User: The target is an EVE domain-containing protein from Halobacteria.

Target sequence: MPQLWLIPADEQSFNETLAKSRNLTPAPDKPDGFPDHARVWGVRTDPEHPDAPWKRNERNLEKMEPGDPLLVYRNSESRYVAAGRIGGPLWHTEWVRDEFWNGGPALDVFHIDQWTSIDLEPETVNRILEYEDSFWPQGLWRVADDRPTSRLLQRIEQEGASL

Starting binder: GLTEEERQEAIAELKRIYRALLPIHEALRRARATVKAIAAAEGGGSPETRRALRIIRTLRDIVSAIAEIVNDLIWYLRGGDKDPEDLALPPQ

Backbone model:
Amino acid sequence: MPQLWLIPADEQSFNETLAKSRNLTPAPDKPDGFPDHARVWGVRTDPEHPDAPWKRNERNLEKMEPGDPLLVYRNSESRYVAAGRIGGPLWHTEWVRDEFWNGGPALDVFHIDQWTSIDLEPETVNRILEYEDSFWPQGLWRVADDRPTSRLLQRIEQEGASL
Amino acid sequence: GLTEEERQEAIAELKRIYRALLPIHEALRRARATVKAIAAAEGGGSPETRRALRIIRTLRDIVSAIAEIVNDLIWYLRGGDKDPEDLALPPQ
Repeated sequence: MPQLWLIPADEQSFNETLAKSRNLTPAPDKPDGFPDHARVWGVRTDPEHPDAPWKRNERNLEKMEPGDPLLVYRNSESRYVAAGRIGGPLWHTEWVRDEFWNGGPALDVFHIDQWTSIDLEPETVNRILEYEDSFWPQGLWRVADDRPTSRLLQRIEQEGASL
Repeated sequence: GLTEEERQEAIAELKRIYRALLPIHEALRRARATVKAIAAAEGGGSPETRRALRIIRTLRDIVSAIAEIVNDLIWYLRGGDKDPEDLALPPQ
């Protein structure tokens, strides 16, 4: 079963690094294999609070694998606006948050492969994944293994067949 | 640290906070839809509808941030460890 990630994005951060690819070549610590130009997102793992609310994100990061499918949920629009895949390698850095996210709590960065614009209402995704109609992802969200993620991914592929 | 009783009381309070956020989130979702309908009837919006949409966007982002913090704290208090589970709080 594919491991599906739902990625809620605030408007400011979405506009900085998901709405467009960013030039990452100036980063002095960019790992080999991480693209020079990419859409990027971050996991909020700042160690200032190692035993506090960020531990769920740390554990999710440990499960995250390059190639995992993802959906981007735009908080301000309450809509899923993109599909893609977790791009590796994972990159632990302060540079990305300092450059693009006003020094926020996100220290663990991935790029998004196979970015595909979609336009899905949350009710459609919720019905297929068997969440309640009002569900929205609260932070980086790993869809439970027993939910029908393959049906959702197949539906997206069918409706965006020209992808 | 917290006793088990204190831990369970904290979890219960966090769940009450989360449940209070759900109708607020839904109300903001409905407010956005209504303002967009008004803007469409006006032929694409006005300064008033654009301002309303900006305010609603900000409030939805704040509600989402609070909900995430609440969810993270509940996860932690339930004994967060190296093998996190899908801890989706059930909607009501």

Reply: All structures and binding outcomes here are computed predictions, not measurements.

User: What does Y18F+D86N do to the binder?

Reply: The model finds it less likely to bind, so the start remains the working design. Y18, in helix 1, hydrogen-bonds to target Q138, and phenylalanine lacks its hydroxyl. D86, in helix 3, has no steady partner. The variant cannot be placed reliably, and neither mutation can be singled out.

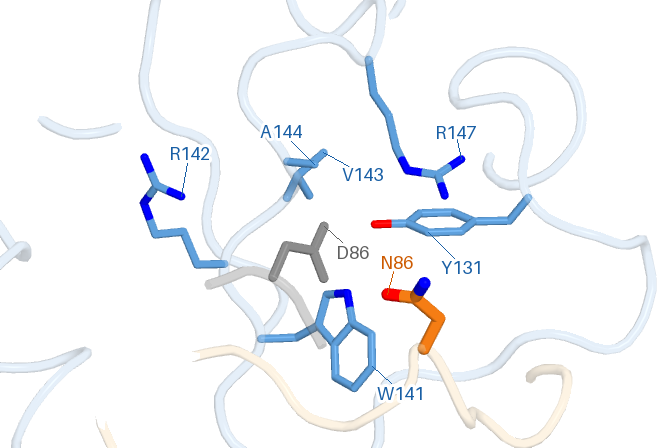
D86N overlaid on the earlier pose, with the old side chain gray, the new orange, and target residues including W141, R142 and R147 blue. Dashes in these pictures mark polar contacts in a single prediction; the description keeps to bonds found in a majority of the models.

User: And D72A+D86Y?

Reply: This variant is also less likely to bind, by the model, and is dropped. D72, in helix 2, touches target P53 and forms a salt bridge with target R56. Alanine removes that charge while tyrosine adds bulk at 86, but the pose is too uncertain to show which matters.

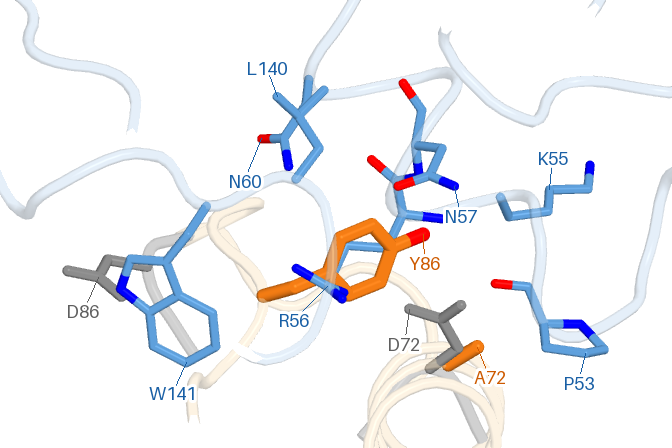
D72A+D86Y overlaid on the earlier pose, with target P53, R56 and W141.

User: What about S64N+E68Q?

Reply: Predicted binding becomes less likely, so the start stays. In helix 2, S64 hydrogen-bonds to target W136, and E68 pairs with target R44. Asparagine is larger than serine, and glutamine keeps glutamate's reach without its charge. Either could interfere, though no dependable pose emerges.

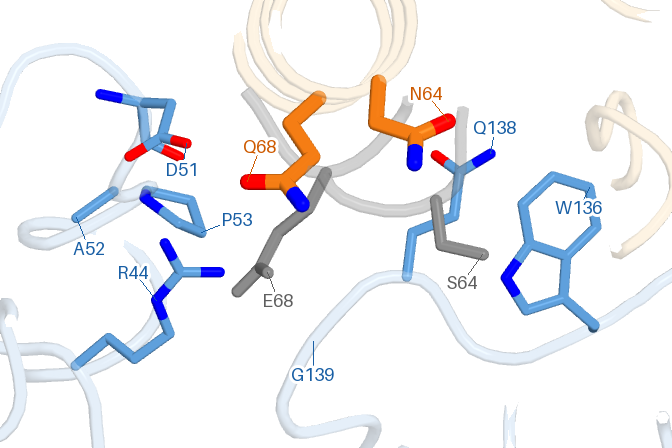
S64N+E68Q with target R44, W136 and Q138.

User: How does R60L fare?

Reply: It is far more likely to bind, by the model, and becomes the working design. R60, in helix 2, hydrogen-bonds to target S78, whereas leucine rests against target S76. Nearby, binder R32 picks up a hydrogen bond to S78, binder R57 replaces R32 in a salt bridge with target E77, and binder D61 gains a hydrogen bond to the backbone of target E11. Removing one of three clustered arginines may ease crowding and repulsion, letting the others settle.

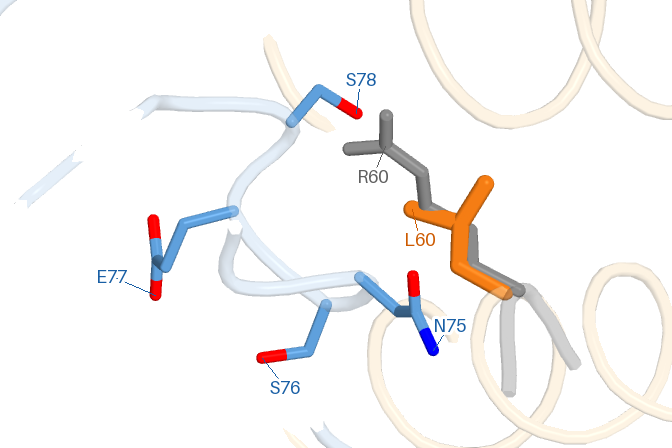
R60L with target S76, E77 and S78.

User: What happens with E68Y?

Reply: The model rates it less likely to bind than the working design, so E68 stays. Tyrosine keeps the contacts with target Q138 and G139, lies against target R44 and R56, and hydrogen-bonds to target N57. However, the R44 salt bridge goes, as does binder Y18's hydrogen bond to Q138. Extra packing apparently cannot replace an acid beside these arginines.

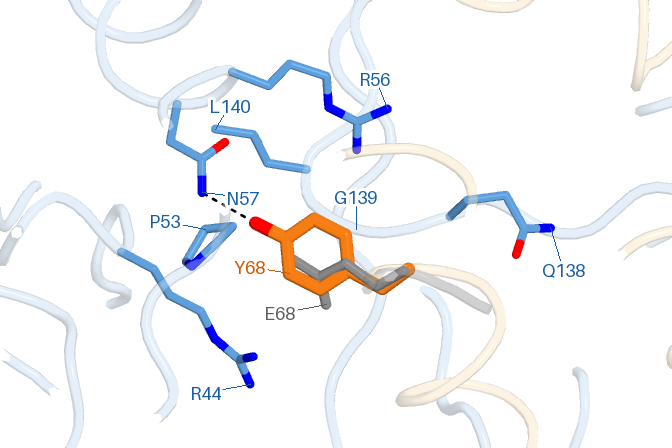
E68Y with target R44, R56, N57 and Q138.

User: And K36R+A67I?

Reply: Binding is far less likely in the prediction, and neither is kept. K36, in helix 1, forms a salt bridge with target E77, which arginine only grazes. Isoleucine at 67 meets target W136 and Q138 as alanine does, but binder R29 and L60 lose their packing against target S78 and S76. The branched side chain may shift the helices, or the lost bridge may be responsible.

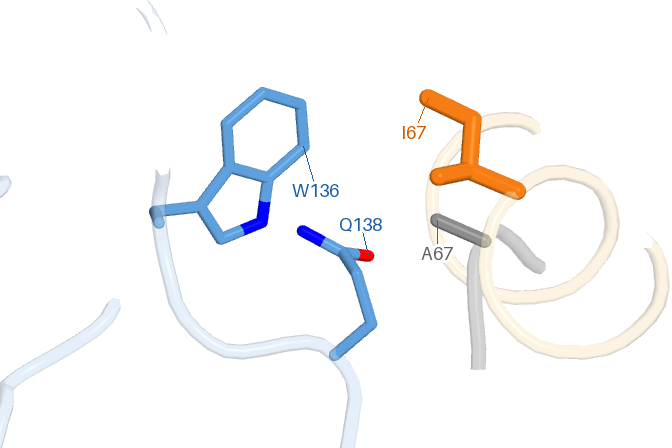
A67I with target W136 and Q138.

User: What does Y18A+E68N give?

Reply: A variant far less likely to bind, by the model, so it is set aside. Alanine loses tyrosine's hold on target Q138. The short, neutral N68 still touches Q138 and hydrogen-bonds to the backbone of target G139, but cannot form the salt bridge with target R44. Both losses plausibly contribute.

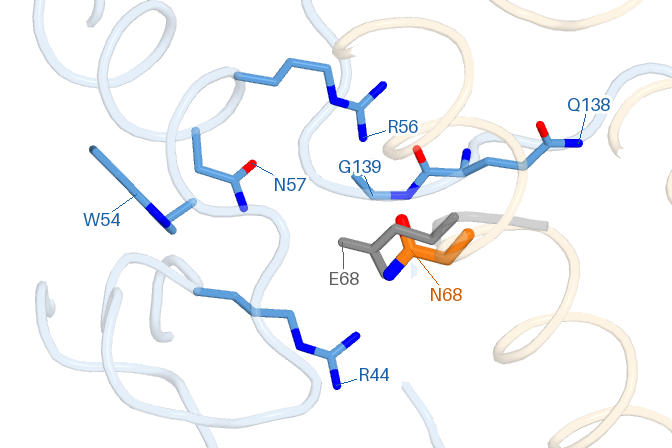
E68N with target R44, Q138 and G139.

User: How about H25F+E68D?

Reply: The prediction makes this one far less likely to bind, and the working design stands. H25, in helix 1, leans on target W136. Phenylalanine removes its ring nitrogens, while aspartate keeps the charge at 68 with less reach toward target R44. Without a trustworthy pose, the cause stays open.

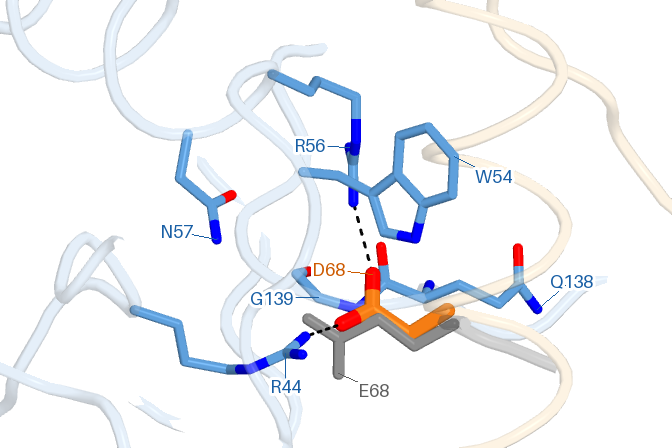
E68D with target R44, R56 and Q138.

User: And E68W?

Reply: By the model it is less likely to bind, so glutamate remains. Tryptophan spreads over target R44, P53, Q138 and G139, but like tyrosine it forfeits the salt bridge and binder Y18's hydrogen bond. This suggests that the site prefers a flexible acid to a large ring.

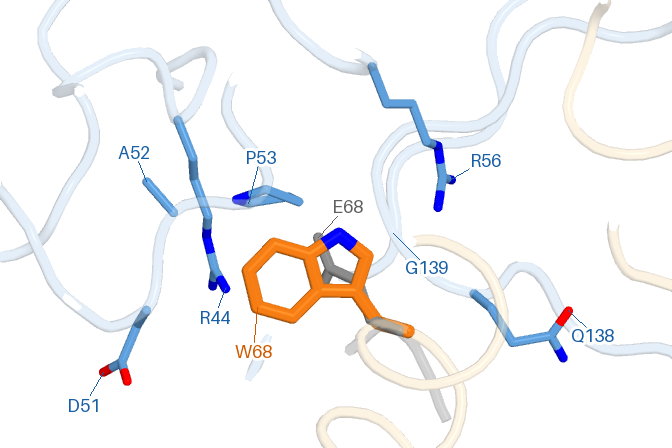
E68W with target R44, P53, Q138 and G139.

User: What comes of D61F+S64Y?

Reply: The pair is predicted far less likely to bind and is discarded. D61 touches target D10 and bonds to the backbone of target E11, while phenylalanine finds no lasting partner. Y64 keeps serine's contact with target N75, adds hydrogen bonds to that residue's backbone and target S78, and meets target W136. Yet binder R57 and L60 come away from target S76, so the ring may displace useful packing.

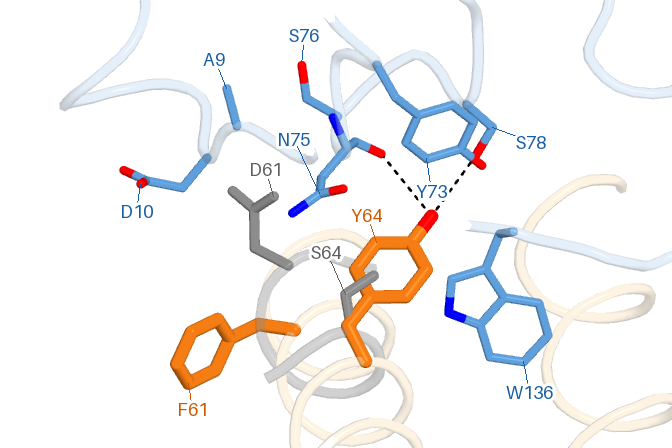
D61F+S64Y with target D10, N75, S78 and W136.

User: What about R29K+K82W?

Reply: This variant is more likely to bind, by the model, and both mutations join R60L in the working design. R29, in helix 1, touches target S78 and forms a salt bridge with target E123, while lysine only brushes them. In the binder's loop, K82 skims target R59, and tryptophan has no consistent contact. These contacts do not explain the gain.

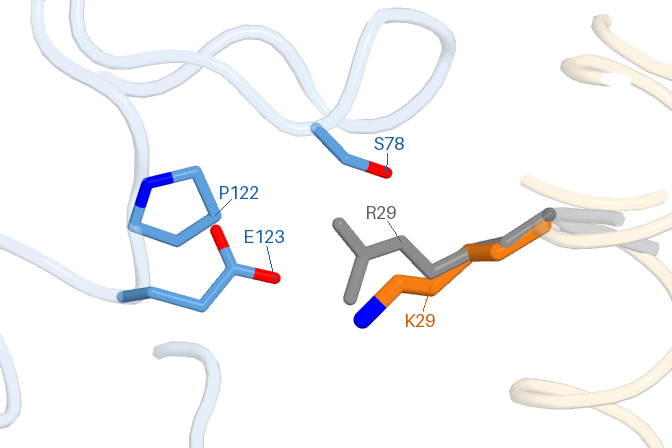
R29K with target S78, P122 and E123.

User: How does E26R+E85M do?

Reply: Modelled binding becomes far less likely, so neither carries forward. E85, in helix 3, forms a salt bridge with target R147 and hydrogen-bonds to target Y131 and the backbone of target A144. Methionine trades these for nonpolar contact with target F135 and W141. In helix 1, E26 hardly reaches target S134, and arginine holds no contact. The charge reversal could still matter, so the blame cannot be assigned.

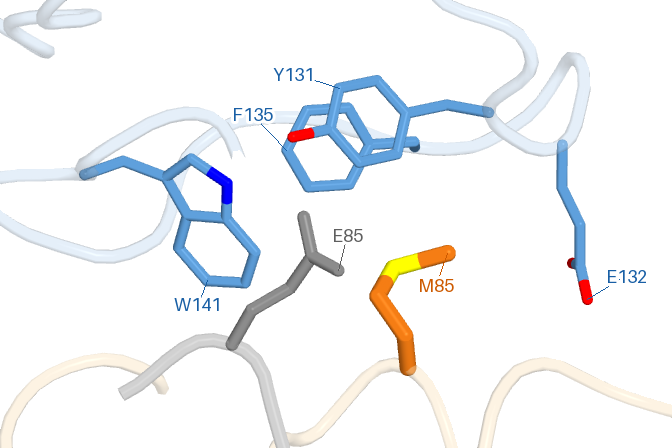
E85M with target Y131, F135 and W141, the old binder overlaid on the new pose.

User: And D83E+E85F?

Reply: It is about as likely to bind, by the model, and the working design is unchanged. Loop position 83 loses its salt bridge with target R142, and F85 gives up glutamate's polar network for a glancing contact with target W141. The contacts do not explain this tolerance, which cautions against blaming the previous result on losing E85's bonds alone.

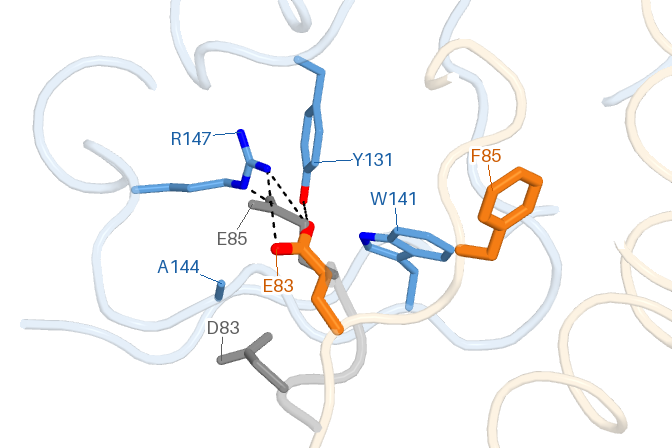
D83E+E85F with target Y131, W141 and R147, the old binder overlaid on the new pose.

User: What does N71V+W75Y do?

Reply: The model judges it more likely to bind, and both helix 2 mutations enter the working design. N71 hydrogen-bonds to target Q138, whereas valine nestles against Q138 and target R56. Tyrosine, like tryptophan, lies along target K55, R56 and R59. Binder Y18 loses its hydrogen bond, but in helix 3, P84 gains contact with target W141, and A88 with target Y131 and, through a backbone hydrogen bond, target E132. Valine may suit its partners' nonpolar stems, and a smaller ring may allow a closer fit, though neither is tested alone.

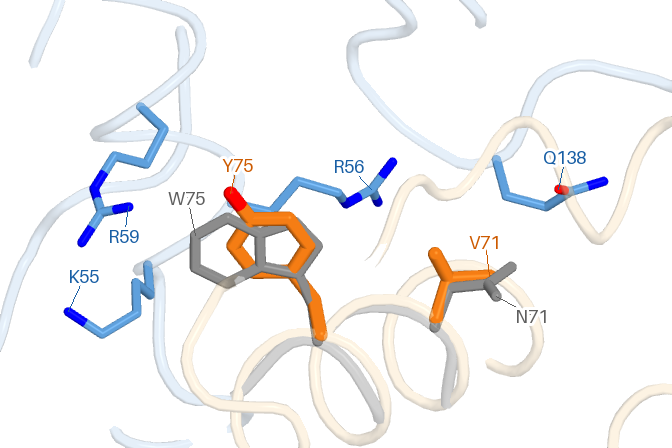
N71V+W75Y with target K55, R56, R59 and Q138.

User: And D72I?

Reply: The predicted likelihood of binding hardly moves, so D72 stays. Isoleucine exchanges the salt bridge with target R56 for packing against target P53 and W54. Binder Y76 gains contacts with target D51 and A52, while binder E68 loses its bridge to target R44. The new contacts seem to offset the lost charge pairs.

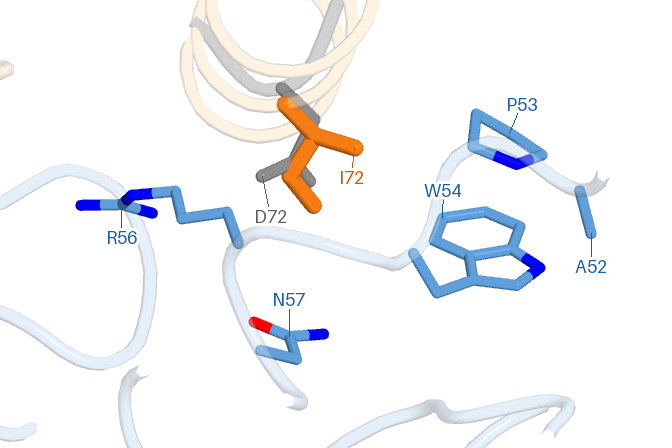
D72I with target P53, W54 and R56.

User: Which design is best overall, and what does this target want?

Reply: The best carries R29K+R60L+N71V+W75Y+K82W. By the model, it is far more likely to bind than the start, with a confidently predicted interface.

Its sequence: GLTEEERQEAIAELKRIYRALLPIHEALKRARATVKAIAAAEGGGSPETRRALRIIRTLLDIVSAIAEIVVDLIYYLRGGDWDPEDLALPPQ

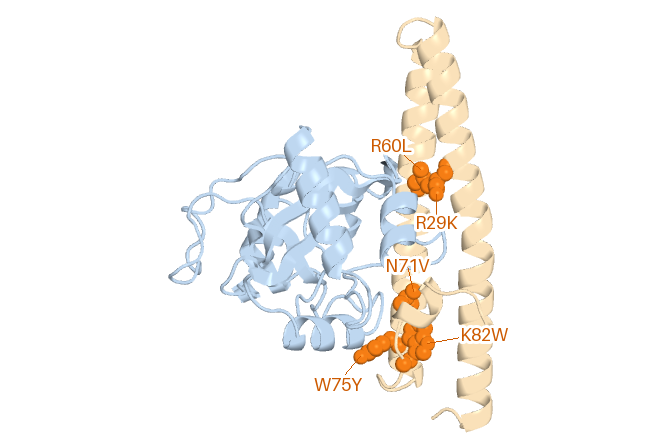
The final complex, with the target pale blue, the binder pale orange, and side chains that differ from the start as orange spheres.

The predictions favor leucine over arginine at binder position 60, the one gain traced to a single mutation. It sits on target S76, with binder R32, K36 and R57 supplying positive charge around target E77. Binder Y18, L22, H25 and a small A67 cover target W136 and Q138.

Toward the target's basic R44, K55, R56 and R59, they favor glutamate at 68, and valine at 71 together with tyrosine at 75. Position 72 accepts aspartate or isoleucine. Binder P84, E85 and A88 extend the interface around target Y131 and W141, although E85 appears replaceable in at least one pairing. K29 and W82 are favored together for unclear reasons, with K29 reaching target E123 in the final complex.

The predictions argue against large rings at 68 and, less certainly because the mutations come in pairs, against trimming Y18 or adding bulk at 61, 64 and 67. They do not consistently reward extra contacts, so judge each side chain by what happens to its neighbors too.